# Designing a nanobody against an endonuclease

Target endonuclease: MKIVWHSLPDFPDYEINRMGQIRRKSTGRVLKPFDDRRGYLRVSLNGKNVKVHILVAKMFVPNPHGYPIVDHKKGNKHDNRASQLEWCTIAENTRRAHALGLYPPPQEER

Starting nanobody, numbered sequentially along the chain: QVQLQESGGGLVQPGGSLRLSCAASGTSSLSYDVGWYRQAPGKERELVASITLAGNTEYAESVEGRFTISRDNVKNTLYLQMNSLKPEDTAMYYCRDVFNGSWGQGTQVTVSS

Structure prediction before any mutation:
Amino acid sequence: MKIVWHSLPDFPDYEINRMGQIRRKSTGRVLKPFDDRRGYLRVSLNGKNVKVHILVAKMFVPNPHGYPIVDHKKGNKHDNRASQLEWCTIAENTRRAHALGLYPPPQEER
Amino acid sequence: QVQLQESGGGLVQPGGSLRLSCAASGTSSLSYDVGWYRQAPGKERELVASITLAGNTEYAESVEGRFTISRDNVKNTLYLQMNSLKPEDTAMYYCRDVFNGSWGQGTQVTVSS
């Protein structure tokens, strides 16, 4: 399977793939994400801490209706492959978290 | 921020083809998701097709197989190739940058005999 890397438009010094890996374009160094206190993986891009699942979803998961929330289909916040993410409404995100017995997600994600 | 200009609309007979273009101008480029939407008189605006920056597409069922969305990220331009046009495709067509919320002013497509 060939890994395809795409430039991030908001962070042009970095590339991302559909497996949720992010690398610095100039060196090819794959960044090591860190867990925030709520279980989401983040990377530091030019000094800004950005959620990995948001970057992956913006790049690879269509959002034609403009839904505000990126959700993990199976509730695993560390699984940021594009195939495991979907755009949804706030109501759908809340229903899924409750049905899976998971912590409630934050009301506003940035 | 992003200024979007649609072009390529017109009057065409059933079974004909048109190619719509949407150019972004100003200091910004098309961002992540961009798409084509349409609104016929008296109807709600509806999705026609969308495409992510990585090239992943979605189509409305009514146009799948007949319409093809594409983007040129170097030229900052979004396209819609419309084949096998039907009278039901008559509408004002708009491009949209989904994450910026920007809409173009629209281009009219009229399919009539």

Every structure here is computed rather than measured, and each outcome comes from comparing predicted interfaces.

## Step 1: Phe99Val

Problem: With the starting nanobody as the reference, is the Phe99Val variant predicted to bind more tightly?

Solution: No, predicted binding is weaker. The binder's Phe99, in the CDR3 loop, rests against target Lys58, Asn63 and Trp87. With valine, the binder cannot be placed reliably. The small side chain probably falls short of these neighbours.

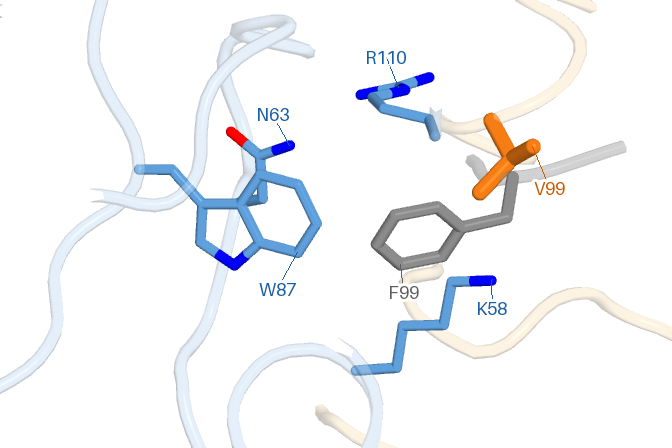
Phe99Val near target Lys58, Asn63 and Trp87, with the old side chain gray, the new one orange and target residues blue. The close-ups each come from a single predicted structure, whose polar contacts are dashed; only those that persist from model to model count as bonds in the text.

## Step 2: Thr52Ile

Problem: Is Thr52Ile predicted to be better, worse or the same for binding?

Solution: Much worse. The binder's Thr52, in CDR2, sits against target Pro62, whereas the variant has no dependable binding position. Isoleucine keeps threonine's branching but adds bulk and drops the hydroxyl, and either difference could matter.

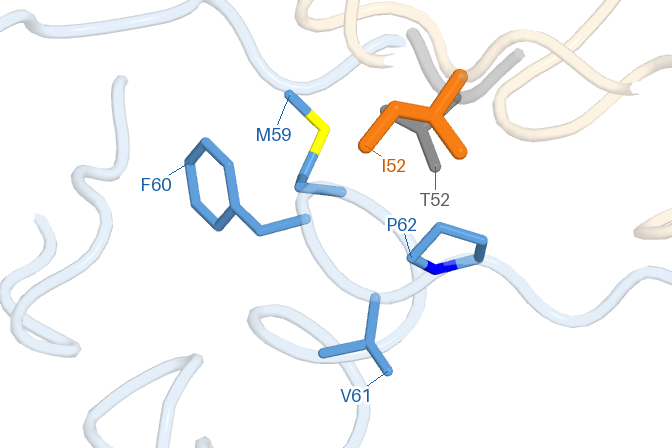
Thr52Ile beside target Met59, Phe60, Val61 and Pro62.

## Step 3: Phe99Tyr

Problem: Assume Phe99Tyr is introduced. Is binding predicted to drop?

Solution: Yes, it is predicted to drop. Tyrosine retains the ring that meets target Lys58, Asn63 and Trp87, yet the modelled arrangement becomes uncertain. Its added hydroxyl may fit poorly there.

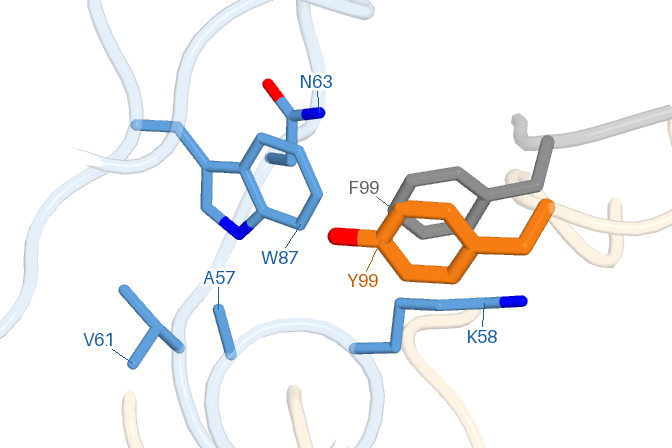
Phe99Tyr among target Lys58, Asn63 and Trp87.

## Step 4: Phe99Asp

Problem: Would you expect Phe99Asp to destabilise the complex?

Solution: Yes, a large destabilisation is predicted, and the binder's placement is unresolved. An acid near target Lys58 could in principle form a salt bridge. Aspartate may be too short to do so, while still giving up the ring's contacts with target Lys58, Asn63 and Trp87. The starting design remains the reference.

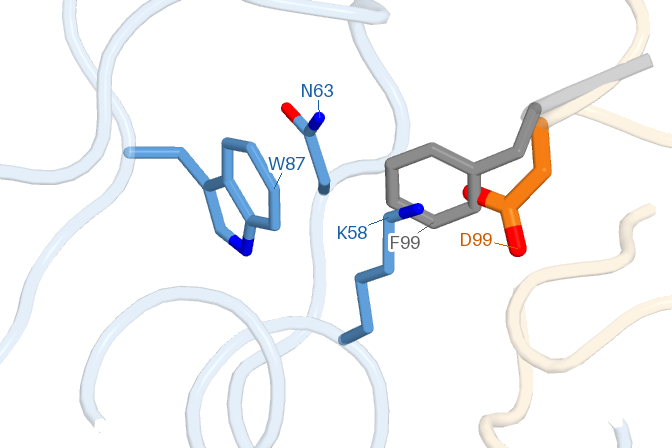
Phe99Asp overlaid on the earlier pose, with target Lys58, Asn63 and Trp87.

## Step 5: Leu53Tyr

Problem: If Leu53Tyr is made, would you predict a stronger or weaker binder?

Solution: Much stronger, by prediction. In the binder's CDR2, tyrosine lies against target Pro9 and Met59, just as leucine does. Nearby, binder Thr52 gains contact with target Met59, Phe60 and Val61. Aromatic rings pair well with proline and methionine, so the broader side chain plausibly seats the whole loop more snugly. This variant becomes the reference.

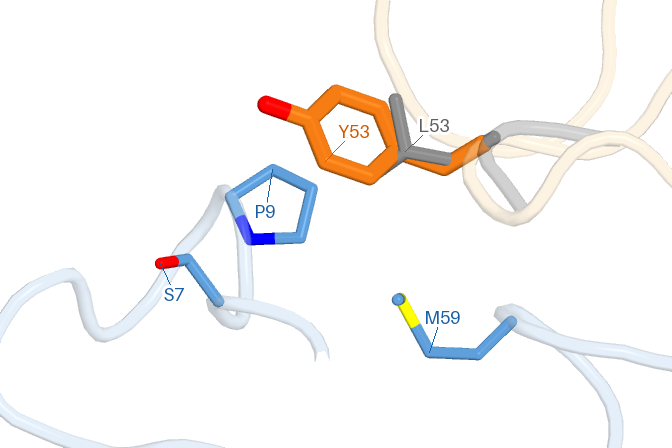
Leu53Tyr with target Ser7, Pro9 and Met59.

## Step 6: Thr52Arg + Tyr53Gln

Problem: Is Thr52Arg + Tyr53Gln predicted to bind more tightly than the reference?

Solution: No, predicted binding is far weaker. In the reference, binder Thr52 hydrogen-bonds to the backbone of target Met59 and nestles along Met59 through Pro62, while binder Tyr53 covers target Pro9 and Met59. The variant finds no trustworthy fit. Long polar side chains seem ill suited to this nonpolar patch, though the effects of the two changes cannot be separated.

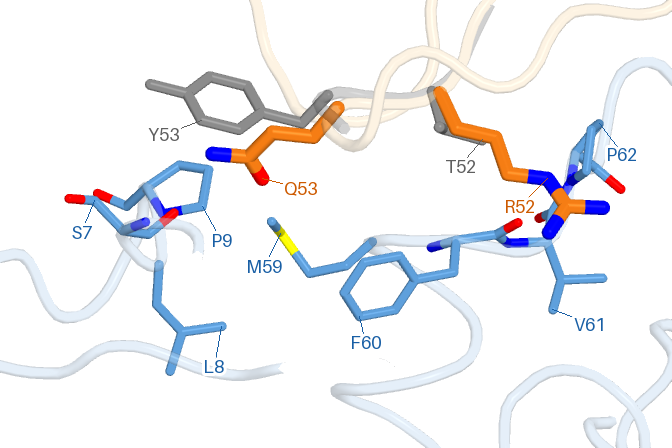
Thr52Arg + Tyr53Gln overlaid on the earlier pose, with target Pro9, Met59, Phe60 and Pro62.

## Step 7: Thr57Tyr

Problem: Compared with the reference, is Thr57Tyr expected to bind better, worse or the same?

Solution: Much worse, in the prediction. The binder's Thr57, in CDR2, only grazes target Pro62, yet tyrosine leaves the complex poorly defined. So marginal a contact does not explain the loss.

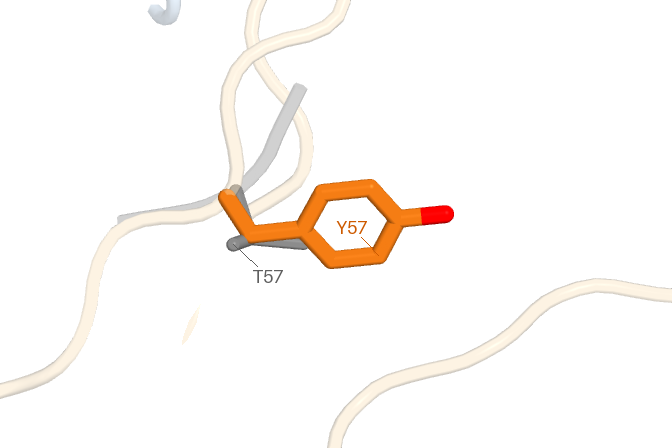
Thr57Tyr overlaid on the earlier pose, with no target residue close enough to draw.

## Step 8: Tyr53Thr

Problem: Suppose Tyr53Thr is introduced. Does predicted binding fall?

Solution: Yes, it is predicted to fall sharply. Binder Tyr53 leans on target Pro9 and Met59, whereas threonine keeps no consistent contact and the binder adopts a different orientation. Alongside leucine and tyrosine, this suggests that the position needs a sizeable nonpolar surface, which threonine lacks.

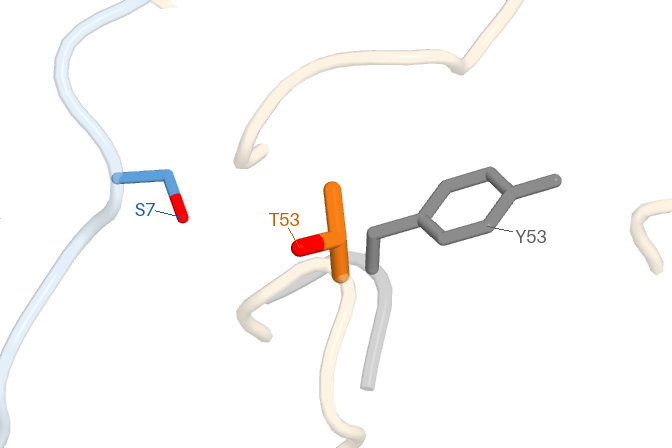
Tyr53Thr near target Ser7, with the old binder overlaid on the new pose.

## Step 9: Ala54Ser + Asn56Phe

Problem: Is Ala54Ser + Asn56Phe likely to destabilise the complex?

Solution: Yes, the complex is predicted to be much less stable. Both positions are in CDR2. Binder Ala54 tucks against target His6, Met59 and Phe60, with a backbone-to-backbone hydrogen bond to Met59, and binder Asn56 touches target Phe60 and Pro62. The variant cannot be positioned with confidence. A hydroxyl in alanine's niche or a bulky ring next to it could be responsible.

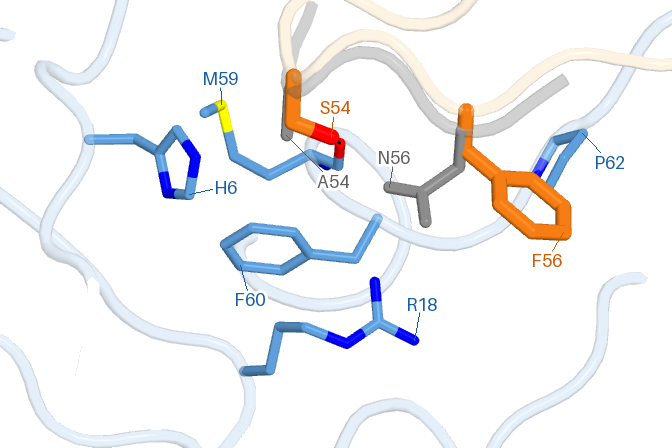
Ala54Ser + Asn56Phe with target His6, Met59, Phe60 and Pro62.

## Step 10: Asn56Arg

Problem: Would Asn56Arg give a stronger or weaker binder in the prediction?

Solution: A weaker predicted binder. Arginine keeps asparagine's contact with target Pro62 but loses Phe60, and binder Thr52 also loses its packing with target Met59, Phe60 and Val61. A long, charged side chain here may ease CDR2 away from the surface. The Leu53Tyr design is still the reference.

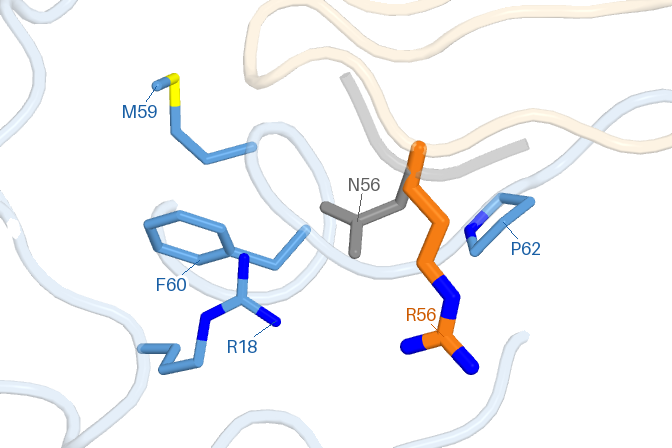
Asn56Arg with target Arg18, Met59, Phe60 and Pro62.

## Step 11: Asp33Asn + Arg96Phe

Problem: Does the Asp33Asn + Arg96Phe variant bind more tightly in the model?

Solution: No, modelled binding is far weaker. Binder Asp33, in CDR1, contacts target Pro62 and Asn63 and hydrogen-bonds to the Asn63 backbone. Binder Arg96, in CDR3, merely brushes target Pro64. The variant has no well-defined placement, so it is unclear which change does the damage.

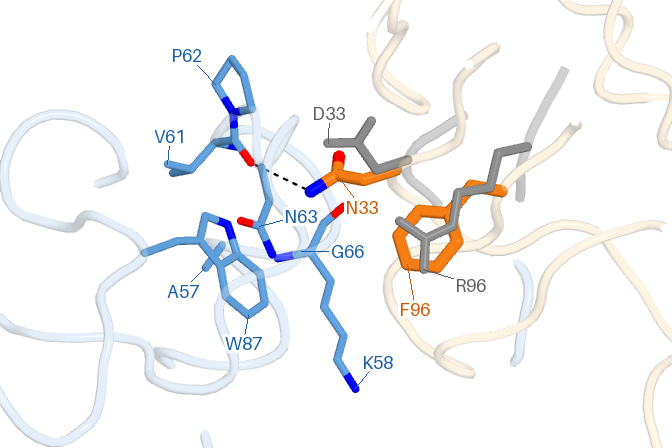
Asp33Asn + Arg96Phe with target Lys58, Val61, Pro62 and Asn63.

## Step 12: Asp33Gln

Problem: Is predicted binding better, worse or the same with Asp33Gln?

Solution: Better. Glutamine keeps aspartate's contact with target Pro62 and its hydrogen bond to the Asn63 backbone, and adds bonds to the backbones of target Ala57, Lys58 and Val61. It reaches farther and can both donate and accept hydrogen bonds, which probably suits the backbone groups exposed where the target's helix ends. The gain comes even though binder Ser50 loses contact with target Pro64, and binder Thr52 with target Val61. Asp33Gln joins Leu53Tyr in the reference.

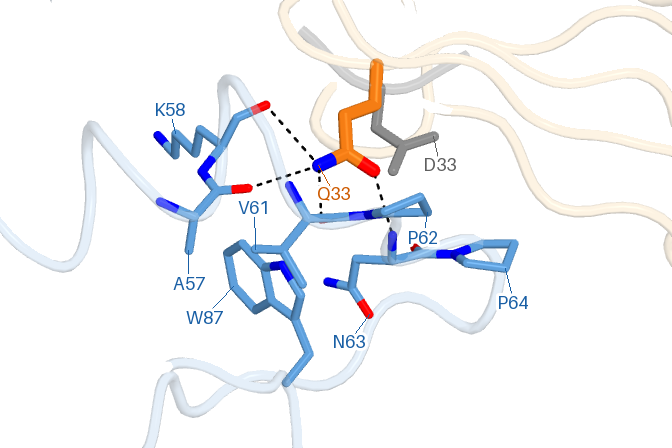
Asp33Gln with target Ala57, Lys58, Val61, Pro62 and Asn63.

## Step 13: Thr52Phe + Val98Thr

Problem: Assume Thr52Phe + Val98Thr is introduced. Is binding expected to drop?

Solution: Yes, a drop is predicted. Binder Phe52 lies along target Met59 through Pro62 but lacks threonine's hydrogen bond to the Met59 backbone. Binder Tyr53 loses target Met59, and binder Ala54 loses both Met59 and Phe60. In CDR3, Thr98 settles against target Asn63, which valine only skims. The ring may be displacing its CDR2 neighbours, although neither change is tested alone.

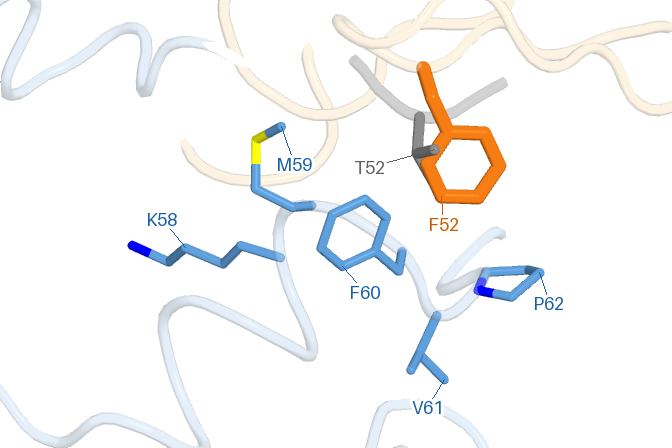
Thr52Phe with target Met59, Phe60, Val61 and Pro62.

## Step 14: Val98Ile + Phe99Glu

Problem: Would you expect Val98Ile + Phe99Glu to destabilise the complex?

Solution: No, the complex is predicted to be stabilised. Binder Ile98 rests on target Asn63, where valine makes only glancing contact. Binder Glu99 trades phenylalanine's packing with target Lys58 and Trp87 for a salt bridge to Lys58. Binder Ser50 and Thr52 also regain target Pro64 and Val61, respectively.

Glutamate is longer than the aspartate of step 4 and may reach the lysine more easily. However, the surrounding sequence differs too, and the credit belongs to the pair. Both changes enter the reference.

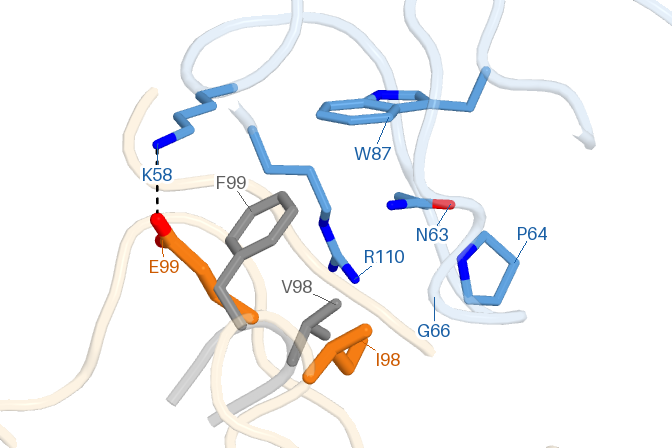
Val98Ile + Phe99Glu with target Lys58, Asn63, Pro64 and Trp87.

## Step 15: Thr52Leu + Thr57Tyr

Problem: If Thr52Leu + Thr57Tyr is made, would you predict stronger or weaker binding?

Solution: Much weaker predicted binding, with no convincing placement of the binder. Leucine lacks the hydroxyl of binder Thr52, which hydrogen-bonds to the target Met59 backbone and fits along Met59 through Pro62. Binder Thr57 hardly meets target Pro62, but tyrosine there is unfavourable alone in step 7, so the loss cannot be pinned on leucine.

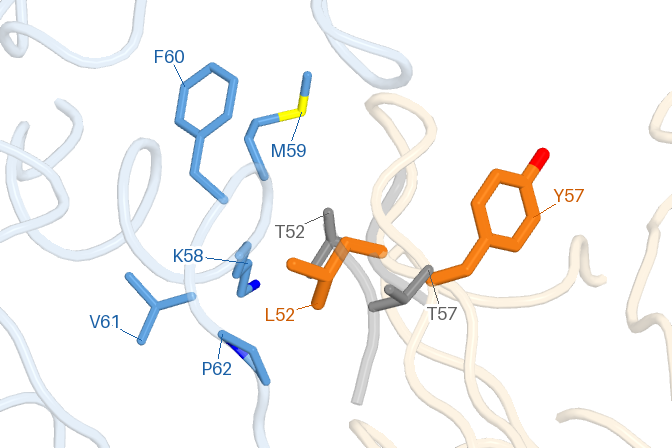
Thr52Leu + Thr57Tyr with target Met59, Phe60, Val61 and Pro62.

## Step 16: Tyr32Lys

Problem: Is the Tyr32Lys variant expected to bind more tightly than the reference?

Solution: No, predicted binding is far weaker. Binder Tyr32, in CDR1, packs against target Pro9, Asp10, Lys58 and Met59 and hydrogen-bonds to Asp10. Lysine still touches Pro9, Lys58 and Met59 and forms a salt bridge with Asp10, while binder Asn56 gains a hydrogen bond to the target Phe60 backbone.

However, binder Ala54 loses its packing with target Met59, and the bridge from binder Glu99 to target Lys58 disappears. The new charge pair apparently cannot make up for these losses and the missing ring.

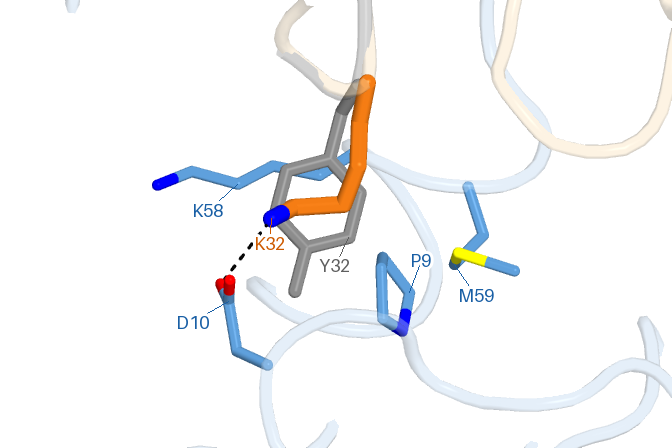
Tyr32Lys with target Pro9, Asp10, Lys58 and Met59, the old binder overlaid on the new pose.

## What this target wants from a binder

The best design carries Asp33Gln + Leu53Tyr + Val98Ile + Phe99Glu. It is predicted to bind far better than the start, and its interface is modelled with confidence.

Final nanobody: QVQLQESGGGLVQPGGSLRLSCAASGTSSLSYQVGWYRQAPGKERELVASITYAGNTEYAESVEGRFTISRDNVKNTLYLQMNSLKPEDTAMYYCRDIENGSWGQGTQVTVSS

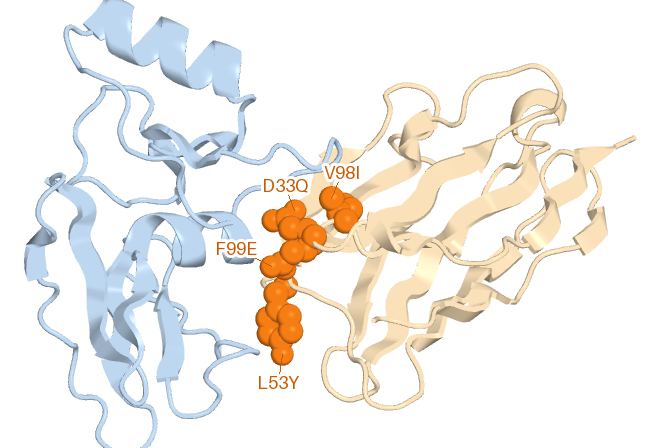
The final complex, with the target pale blue, the binder pale orange and side chains that differ from the start as orange spheres.

The predictions favor a binder that grips target Ala57 through Pro64, where a helix runs into a loop, together with nearby Pro9 and Asp10. They favor tyrosines at binder positions 32 and 53 to cover target Pro9 and Met59, and glutamine at 33 to hydrogen-bond with the target backbone. In CDR3 they favor nonpolar Ile98 together with acidic Glu99, facing target Asn63 and Lys58. The binder's framework residues Tyr37 and Leu47 meet target Pro64 but are never varied.

In CDR2, the predictions favor keeping Thr52, Ala54 and Asn56 compact against target Met59 through Pro62. Every variant that enlarges one of them fares worse, though often alongside another change. The predictions also argue against lysine at binder position 32, threonine at 53, tyrosine at 57, and valine, tyrosine or aspartate at 99.